The target is a copper-binding protein from Candidatus Rokubacteria bacterium.

Target sequence: MISLARLSGQAPDGPVTMKTSPTDVGIAGFAFGPTKLTIAPGQYVTWTNADDSPHQITLAQSQERSAVLLKGQSHTQAFATAGVYEYTCGLHPNMKGSVEVK

Starting minibinder sequence: QESIEENEAFDVVMSLAKSLEKQAKKLTPEELEEEMKANYNFIKEYFPDAEGVEKALKYFYKLYKDFKKKLKAKA

A model of the two together, with the target as the first chain:
């Protein structure tokens, strides 16, 4: 169990201490990591922006958009129905990713 | 979306401009124009009536024109 004191700003230099879960997608270097994520129905995906540039999740089929994510901000979304959900950054349409729900 | 402090809005626009400069080397002319349009539309939507960002918008628009000119010259 990690205490709040250990999280309060005692982090080492750089991103090596970043915690990820199997449903996390990092946004860094104008790319999604991982670019392809597989989850079970009803799981949540959390995108976290580590870039200085703003980013936004835009689903290709529905055109649903997250709020714009400034550095350090996150967007969380559940996917209840099986399928492949392609997305881009709404500010950088050439940044591409997908969530496969199966 | 709520109003953003003038300093924060200016910083966001400048960050987008720096991002555009960084990405310009990697994109085709069509991709760069698409990204520029998306950024411009975001700035207008995110900072409606924000007078404090006018200088940053002029800078961003100048950068957009310069990149567009360079891309046409390459094509």
């Amino acid at each position: 169990m990690i205490s709040l004191a250990r999280l309060s700003g005692q982090a080492p230099d750089g991103p090596v201490t970043m915690k990820t879960s199997p449903t996390d997608v990092g946004i860094a270097g104008f790319a999604f990591g991982p670019t392809k994520l597989t989850i079970a129905p009803g799981q949540y995906v959390t995108w976290t922006n580590a870039d200085d540039s703003p980013h936004q999740i835009t689903l290709a089929q529905s055109q649903e958009r997250s709020a714009v994510l400034l550095k350090g901000q996150s967007h969380t979304q559940a996917f209840a129905t099986a399928g492949v959900y392609e997305y881009t950054c709404g500010l950088h349409p050439n940044m591409k990713g997908s969530v496969e729900v199966k | 979306q709520e109003s953003i402090e003038e300093n924060e809005a200016f910083d966001v626009v400048m960050s987008l401009a720096k991002s555009l400069e960084k990405q310009a080397k990697k994109l085709t002319p069509e991709e760069l124009e698409e990204e520029m349009k998306a950024n411009y539309n975001f700035i207008k939507e995110y900072f409606p009536d924000a007078e404090g960002v006018e200088k940053a918008l002029k800078y961003f628009y100048k950068l957009y024109k310069d990149f567009k000119k360079k891309l046409k010259a390459k094509a």

All structures and binding outcomes described here were computed by a prediction model, not measured in a laboratory.

The first candidate changed the binder's Glu35 to Asn and Phe67 to Val, and it was predicted to bind better than the starting design. Glu35, in helix 2, had rested against the target's His92 and Pro93. The shorter, neutral Asn stayed against His92, gave up Pro93 and formed a hydrogen bond to the target's Asn94. Position 67, in helix 3, had no lasting target contact in either form, so Asn35 is the likelier contributor, although the two were not tested separately. Both substitutions were carried forward.

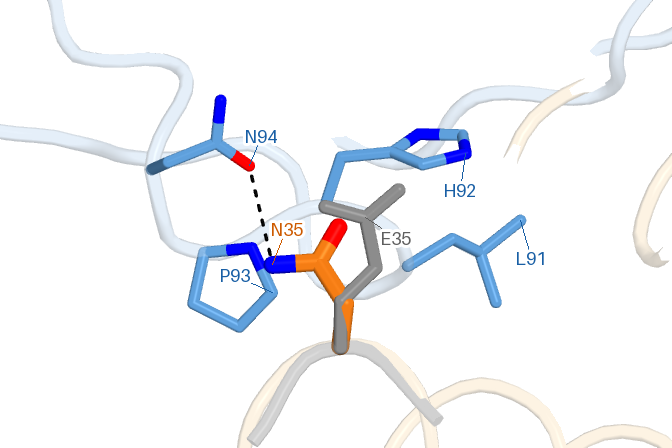
Glu35 to Asn, with the old side chain in gray, the new one in orange and the target's Leu91, His92, Pro93 and Asn94 in blue. The close-ups each come from a single predicted structure, whose polar contacts are dashed; the text follows the consensus of the predictions, so the two can differ.

Changing the binder's Asn35 to Ala was predicted to diminish binding relative to the best design so far. The model could not place this candidate on the target with confidence. Ala has no amide with which to hydrogen-bond to the target's Asn94 and less surface to offer His92, which suggests that those interactions mattered. Asn35 stayed.

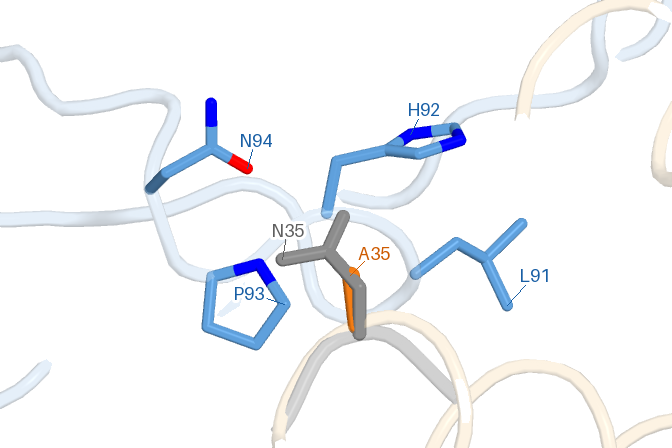
Asn35 to Ala, laid onto the earlier design's pose beside the target's Leu91, His92, Pro93 and Asn94.

The next candidate combined Gln23 to Arg with Phe42 to Lys, and it came out far behind in the prediction. Gln23, in helix 1, had lain against the target's Phe30, and Phe42, in helix 2, against its Val68 and Leu91. No reliable bound arrangement emerged. Putting positive charges against these nonpolar side chains was plausibly costly, but the blame cannot be divided, and both substitutions were dropped.

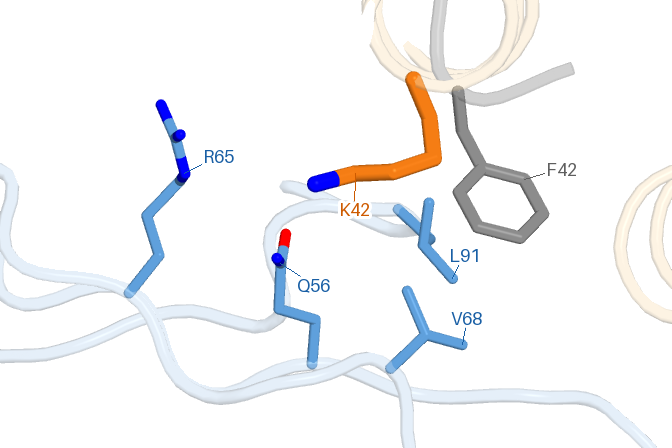
Phe42 to Lys, with the target's Gln56, Arg65, Val68 and Leu91.

With Glu31 to Tyr and Phe42 to Ala, both in helix 2, predicted affinity was lower. Glu31 had only grazed the target's Asn94, whereas Phe42 had covered its Val68 and Leu91. Removing the ring may have left that hydrophobic patch exposed, though the candidate's placement was too uncertain to show this and Tyr31 may have contributed. Neither was kept.

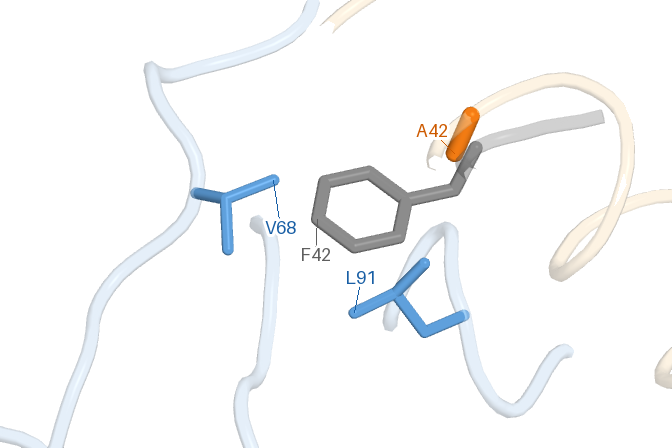
Phe42 to Ala, superimposed on the earlier design's pose near the target's Val68 and Leu91.

Ser15 to Ala, in helix 1, together with Leu27 to Val, in the following loop, was predicted to boost binding greatly. Ser15 had only brushed the target's Asp52, Ser53 and Pro54, while Ala settled against Pro54. Val27 made less contact with the target's Asn94 than Leu had.

Other binder contacts shifted too. Val12 now met the target's Pro54 and Val68, Ser19 left the target's Phe30 and hydrogen-bonded to its Ser53, and Ala38 lost touch with the target's Leu91. Ala favors helices and its methyl group suits a proline ring, so it may have helped seat helix 1, but the gain belongs to the pair. This became the best design so far.

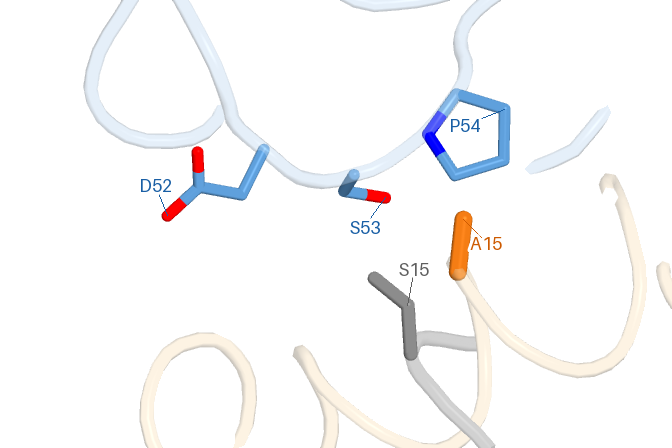
Ser15 to Ala, with the target's Asp52, Ser53 and Pro54.

A candidate carrying Glu31 to Tyr and Glu45 to Arg was predicted to bind worse and was set aside. Tyr31 kept the contact with the target's Asn94 and added a backbone hydrogen bond to it. Farther along helix 2, Glu45 had formed a salt bridge with the target's Arg65, but Arg45 found no steady partner, and the binder's Tyr46 came away from the target's Val68. Replacing an attraction with two like charges is a reasonable explanation, though it was not isolated.

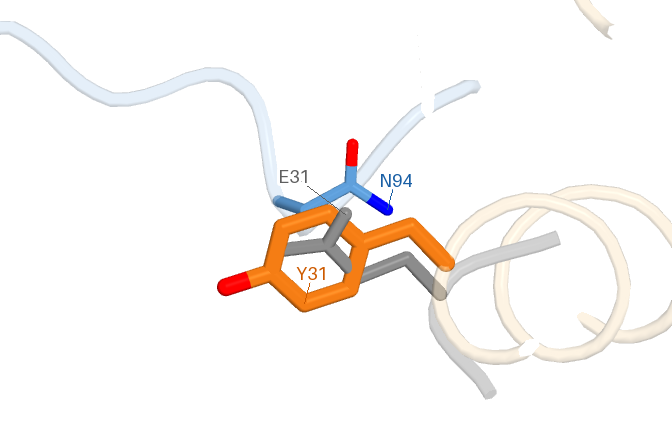
Glu31 to Tyr, beside the target's Asn94.

The single substitution Lys22 to Phe, in helix 1, was predicted to be very harmful. Lys22 had made a salt bridge with the target's Asp52, and the new ring leaned on the target's Phe30 instead. The binder gained other contacts with Phe30 and Asn94, but its Ser19 lost the hydrogen bond to the target's Ser53, and its Val12 left the target's Val68. The added contacts apparently could not make up for the charge pair and the seating of the helix. Lys22 was retained.

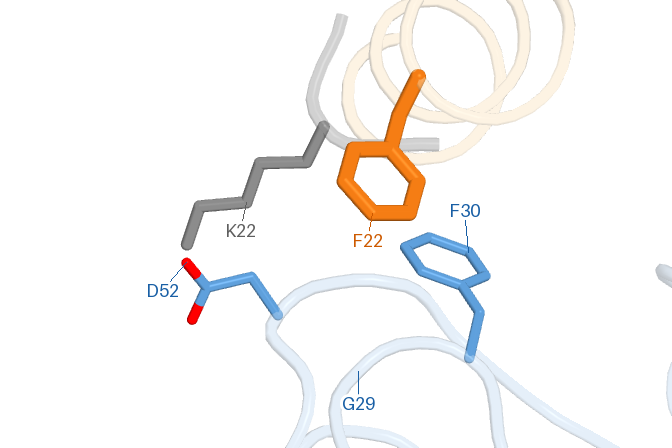
Lys22 to Phe, with the target's Gly29, Phe30 and Asp52.

Pairing Gln23 to Ser with Glu31 to Tyr gave much lower predicted affinity. The original residues had touched the target's Phe30 and Asn94, respectively, and the model found no convincing way to dock the candidate. Ser may be too short to reach Phe30, but its effect cannot be separated from that of Tyr31. Both were discarded.

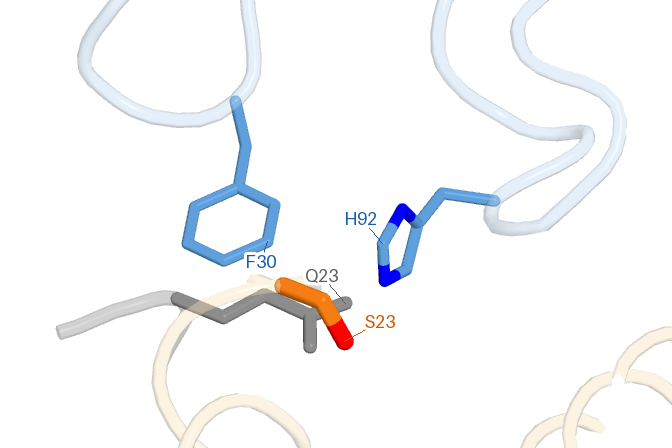
Gln23 to Ser, with the target's Phe30 and His92.

Leu16 to Ala, in helix 1, was predicted to be harmless, leaving binding about the same. Ala still touched the target's Pro54, as Leu had. The binder's Asn39 gained packing against the target's Leu91, while its Ser19 lost the hydrogen bond to the target's Ser53. A large side chain therefore seemed unnecessary here, but with no clear gain, Leu16 remained.

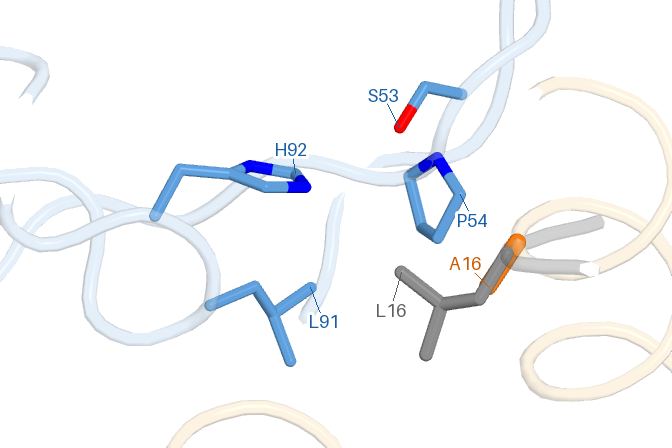
Leu16 to Ala, with the target's Ser53, Pro54, Leu91 and His92.

Phe42 to Asn and Glu45 to Tyr, made together, came out about level with the best design so far in the prediction. Phe42 had spanned the target's Gln56, Val68 and Leu91, and Asn kept the Leu91 contact while hydrogen-bonding to Gln56. Tyr45 only skimmed the target's Arg65, with no salt bridge, and the binder's Tyr46 lost its contact with Val68. The new hydrogen bond may have offset these losses. The pair was not adopted, but it showed that the ring and the salt bridge were replaceable in this combination.

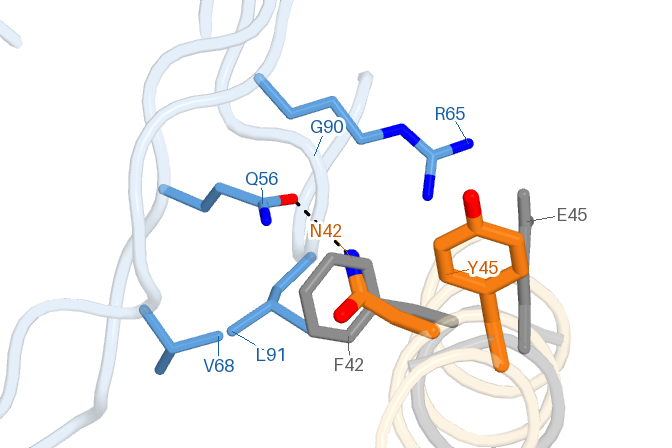
Phe42 to Asn and Glu45 to Tyr, with the target's Gln56, Arg65, Val68, Gly90 and Leu91.

When the substitution was Leu16 to Met, predicted affinity was lower. Met also lay against the target's Pro54, but the binder's Phe42 lost contact with the target's Gln56. Since Ala had been tolerated, the longer, more flexible Met may have fitted less well and nudged the interface. Leu16 was kept.

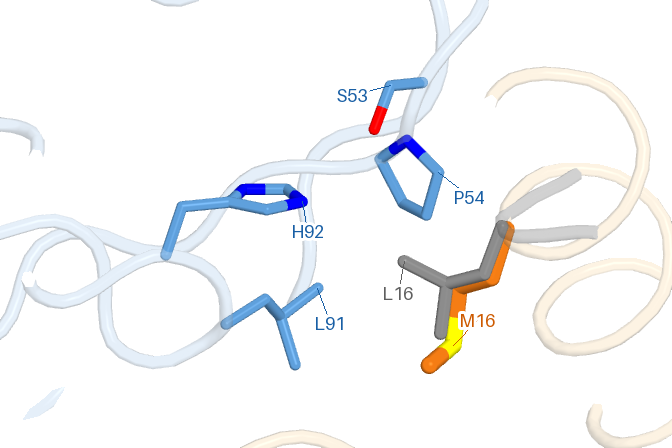
Leu16 to Met, near the target's Ser53, Pro54, Leu91 and His92.

A candidate with Leu16 to Trp and Gln23 to Met was predicted to bind far worse and was not retained. Trp16 still met the target's Pro54, Met23 reached its His92 as well as its Phe30, and the binder's Lys22 also gained contact with Phe30. These contacts do not explain the decline. Excess bulk at position 16 would fit the Ala and Met results there, although Met23 could share responsibility.

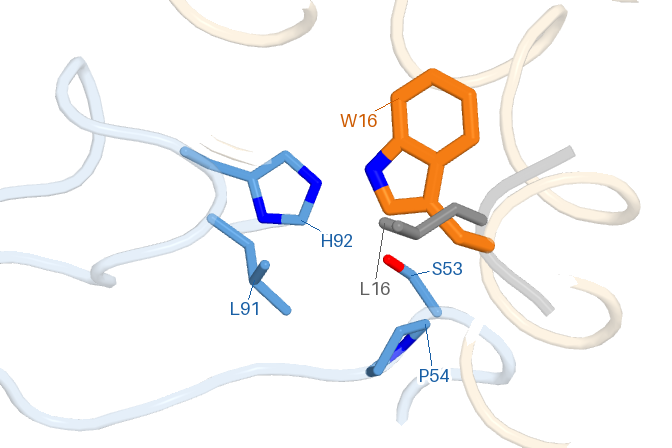
Leu16 to Trp, alongside the target's Ser53, Pro54, Leu91 and His92.

On its own, Gln23 to Leu was predicted to diminish binding. Leu kept the contact with the target's Phe30 and added one with its His92, but the binder's Asn39 lost its hydrogen bond to the backbone of the target's Leu91. Extra nonpolar packing here may have disturbed a more useful polar interaction with the same target loop. Gln23 stayed in place.

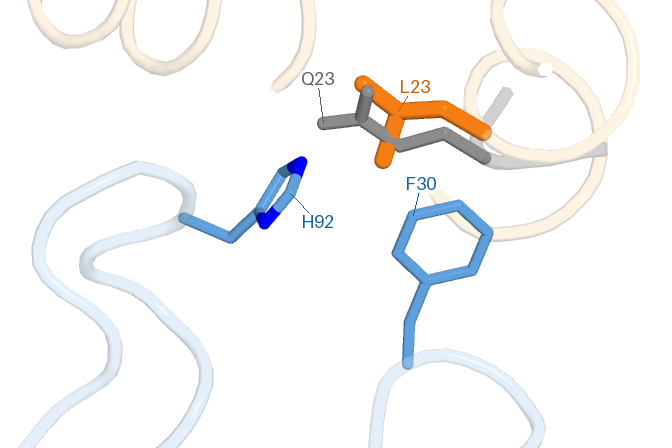
Gln23 to Leu, with the target's Phe30 and His92.

Ser19 to Gly and Lys26 to Arg, both in helix 1, left the next candidate far behind in the prediction. Ser19 had touched and hydrogen-bonded to the target's Ser53, whereas Gly made only glancing contact with its Phe30. Lys26 had lain along the target's Gly29 and Phe30, and Arg instead hydrogen-bonded to the Gly29 backbone. The binder regained one contact with the target's Leu91 but lost packing at its Val68 and Gln56. Gly lacks the hydroxyl and tends to destabilize helices, making it a plausible but unproven cause. Neither substitution was carried forward.

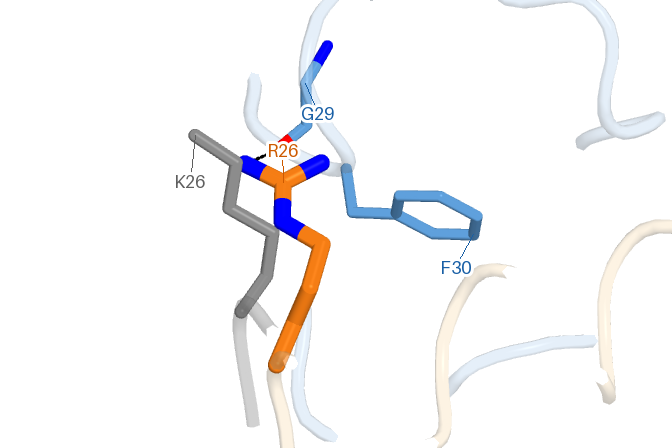
Lys26 to Arg, with the target's Gly29 and Phe30.

The combination of Val27 to Lys and Phe42 to Leu was predicted to be harmful. Val27 had scarcely reached the target's Asn94, while Lys touched and hydrogen-bonded to both Asn94 and the target's Phe30, bonding to the latter's backbone. Leu42 held on to the target's Gln56 and Leu91 but exchanged its Val68 for Gly90. The binder's Glu31 and Tyr46 gained interactions too, so the contacts offer no clear explanation. The best design so far was unchanged.

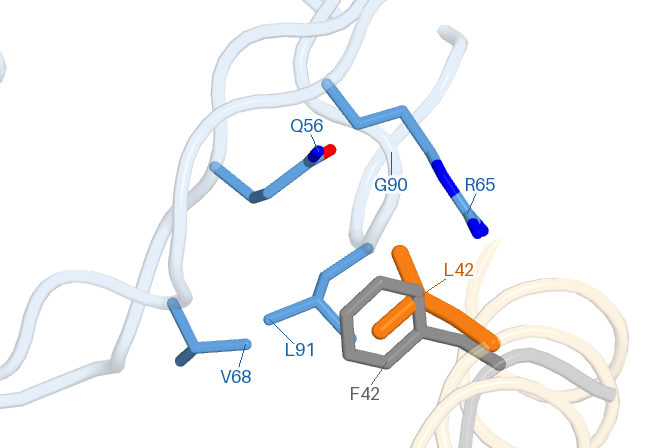
Phe42 to Leu, with the target's Gln56, Arg65, Val68, Gly90 and Leu91.

Asp11 to Lys, in helix 1, came out ahead in the prediction and was kept. Neither side chain had a persistent contact with the target, so direct interactions do not account for the gain. The charge reversal may have improved longer-range electrostatics, or Lys may have helped because it suits a helix better than Asp does.

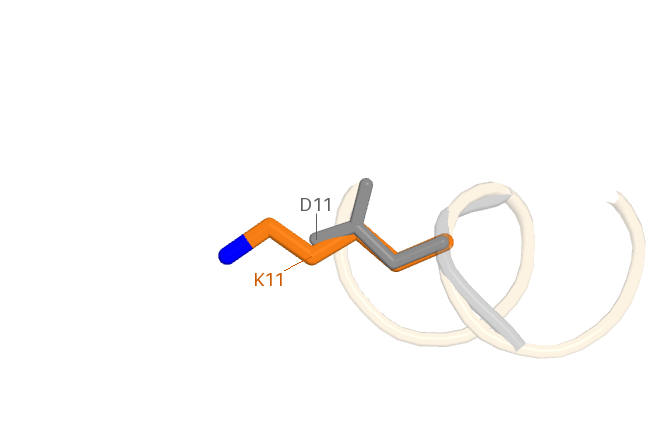
Asp11 to Lys, with no target residue near enough to be drawn.

With Lys11 in place, Lys22 to Glu and Val53 to Arg were together predicted to diminish binding, and neither was adopted. Glu22 touched the target's Phe30 but lost the salt bridge to its Asp52. The binder's Lys26 came off Phe30, and its Phe42 left the target's Gln56 and Gly90. Binder position 53, in helix 3, had no steady target contact before or after. The lost charge pair is the likelier cause, in keeping with Lys22 to Phe, although Arg53 might have affected the fold.

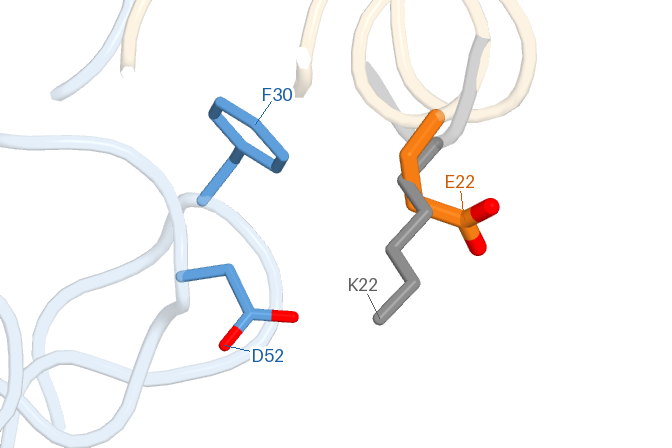
Lys22 to Glu, with the target's Phe30 and Asp52.

The best design overall carried Asp11 to Lys, Ser15 to Ala, Leu27 to Val, Glu35 to Asn and Phe67 to Val. It was predicted to bind far better than the starting design, and its interface was modelled with confidence.

Final sequence: QESIEENEAFKVVMALAKSLEKQAKKVTPEELEENMKANYNFIKEYFPDAEGVEKALKYFYKLYKDVKKKLKAKA

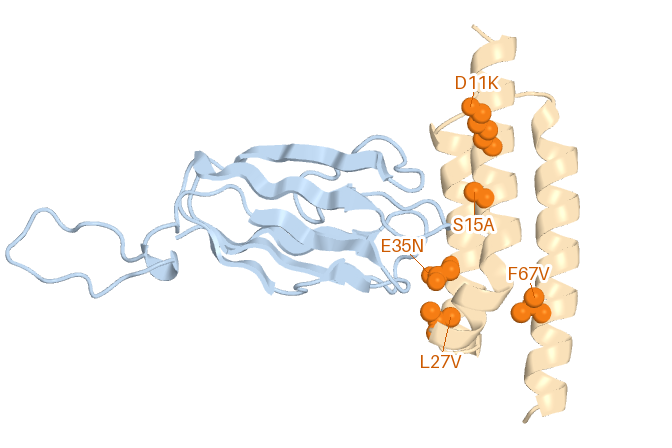
The whole final complex, with the target in pale blue, the binder in pale orange and the side chains that differ from the start as orange spheres.

The predictions favor a binder that lays two helices across the target's loops. On helix 1, they favor small or medium nonpolar side chains around the target's Pro54: Val12, Ala15, and Leu or Ala at position 16. Beyond these, they favor Ser19 to hydrogen-bond to the target's Ser53, a positive Lys22 to pair with its Asp52, and Gln23 and Lys26 to lie against its Phe30. Lys is preferred to Asp at position 11, despite making no steady contact.

On helix 2, the predictions favor amides at Asn35 and Asn39, which hydrogen-bond to the target's Asn94 and the backbone of its Leu91. Phe42 and Tyr46 cover the patch around the target's Val68, and Glu45 pairs with its Arg65, although Asn42 with Tyr45 served about equally well.

The clearest things to avoid are losing the positive charge at position 22 and placing Met at 16, Leu at 23 or Ala at 35. Trp16, Gly19, Tyr31, Arg45 and Lys, Ala or Leu at 42 are also suspect, but appeared only in paired substitutions. Added contacts around the target's Phe30 repeatedly accompanied lower predicted affinity, so the predictions favor preserving the existing polar interactions over simply touching more of the target.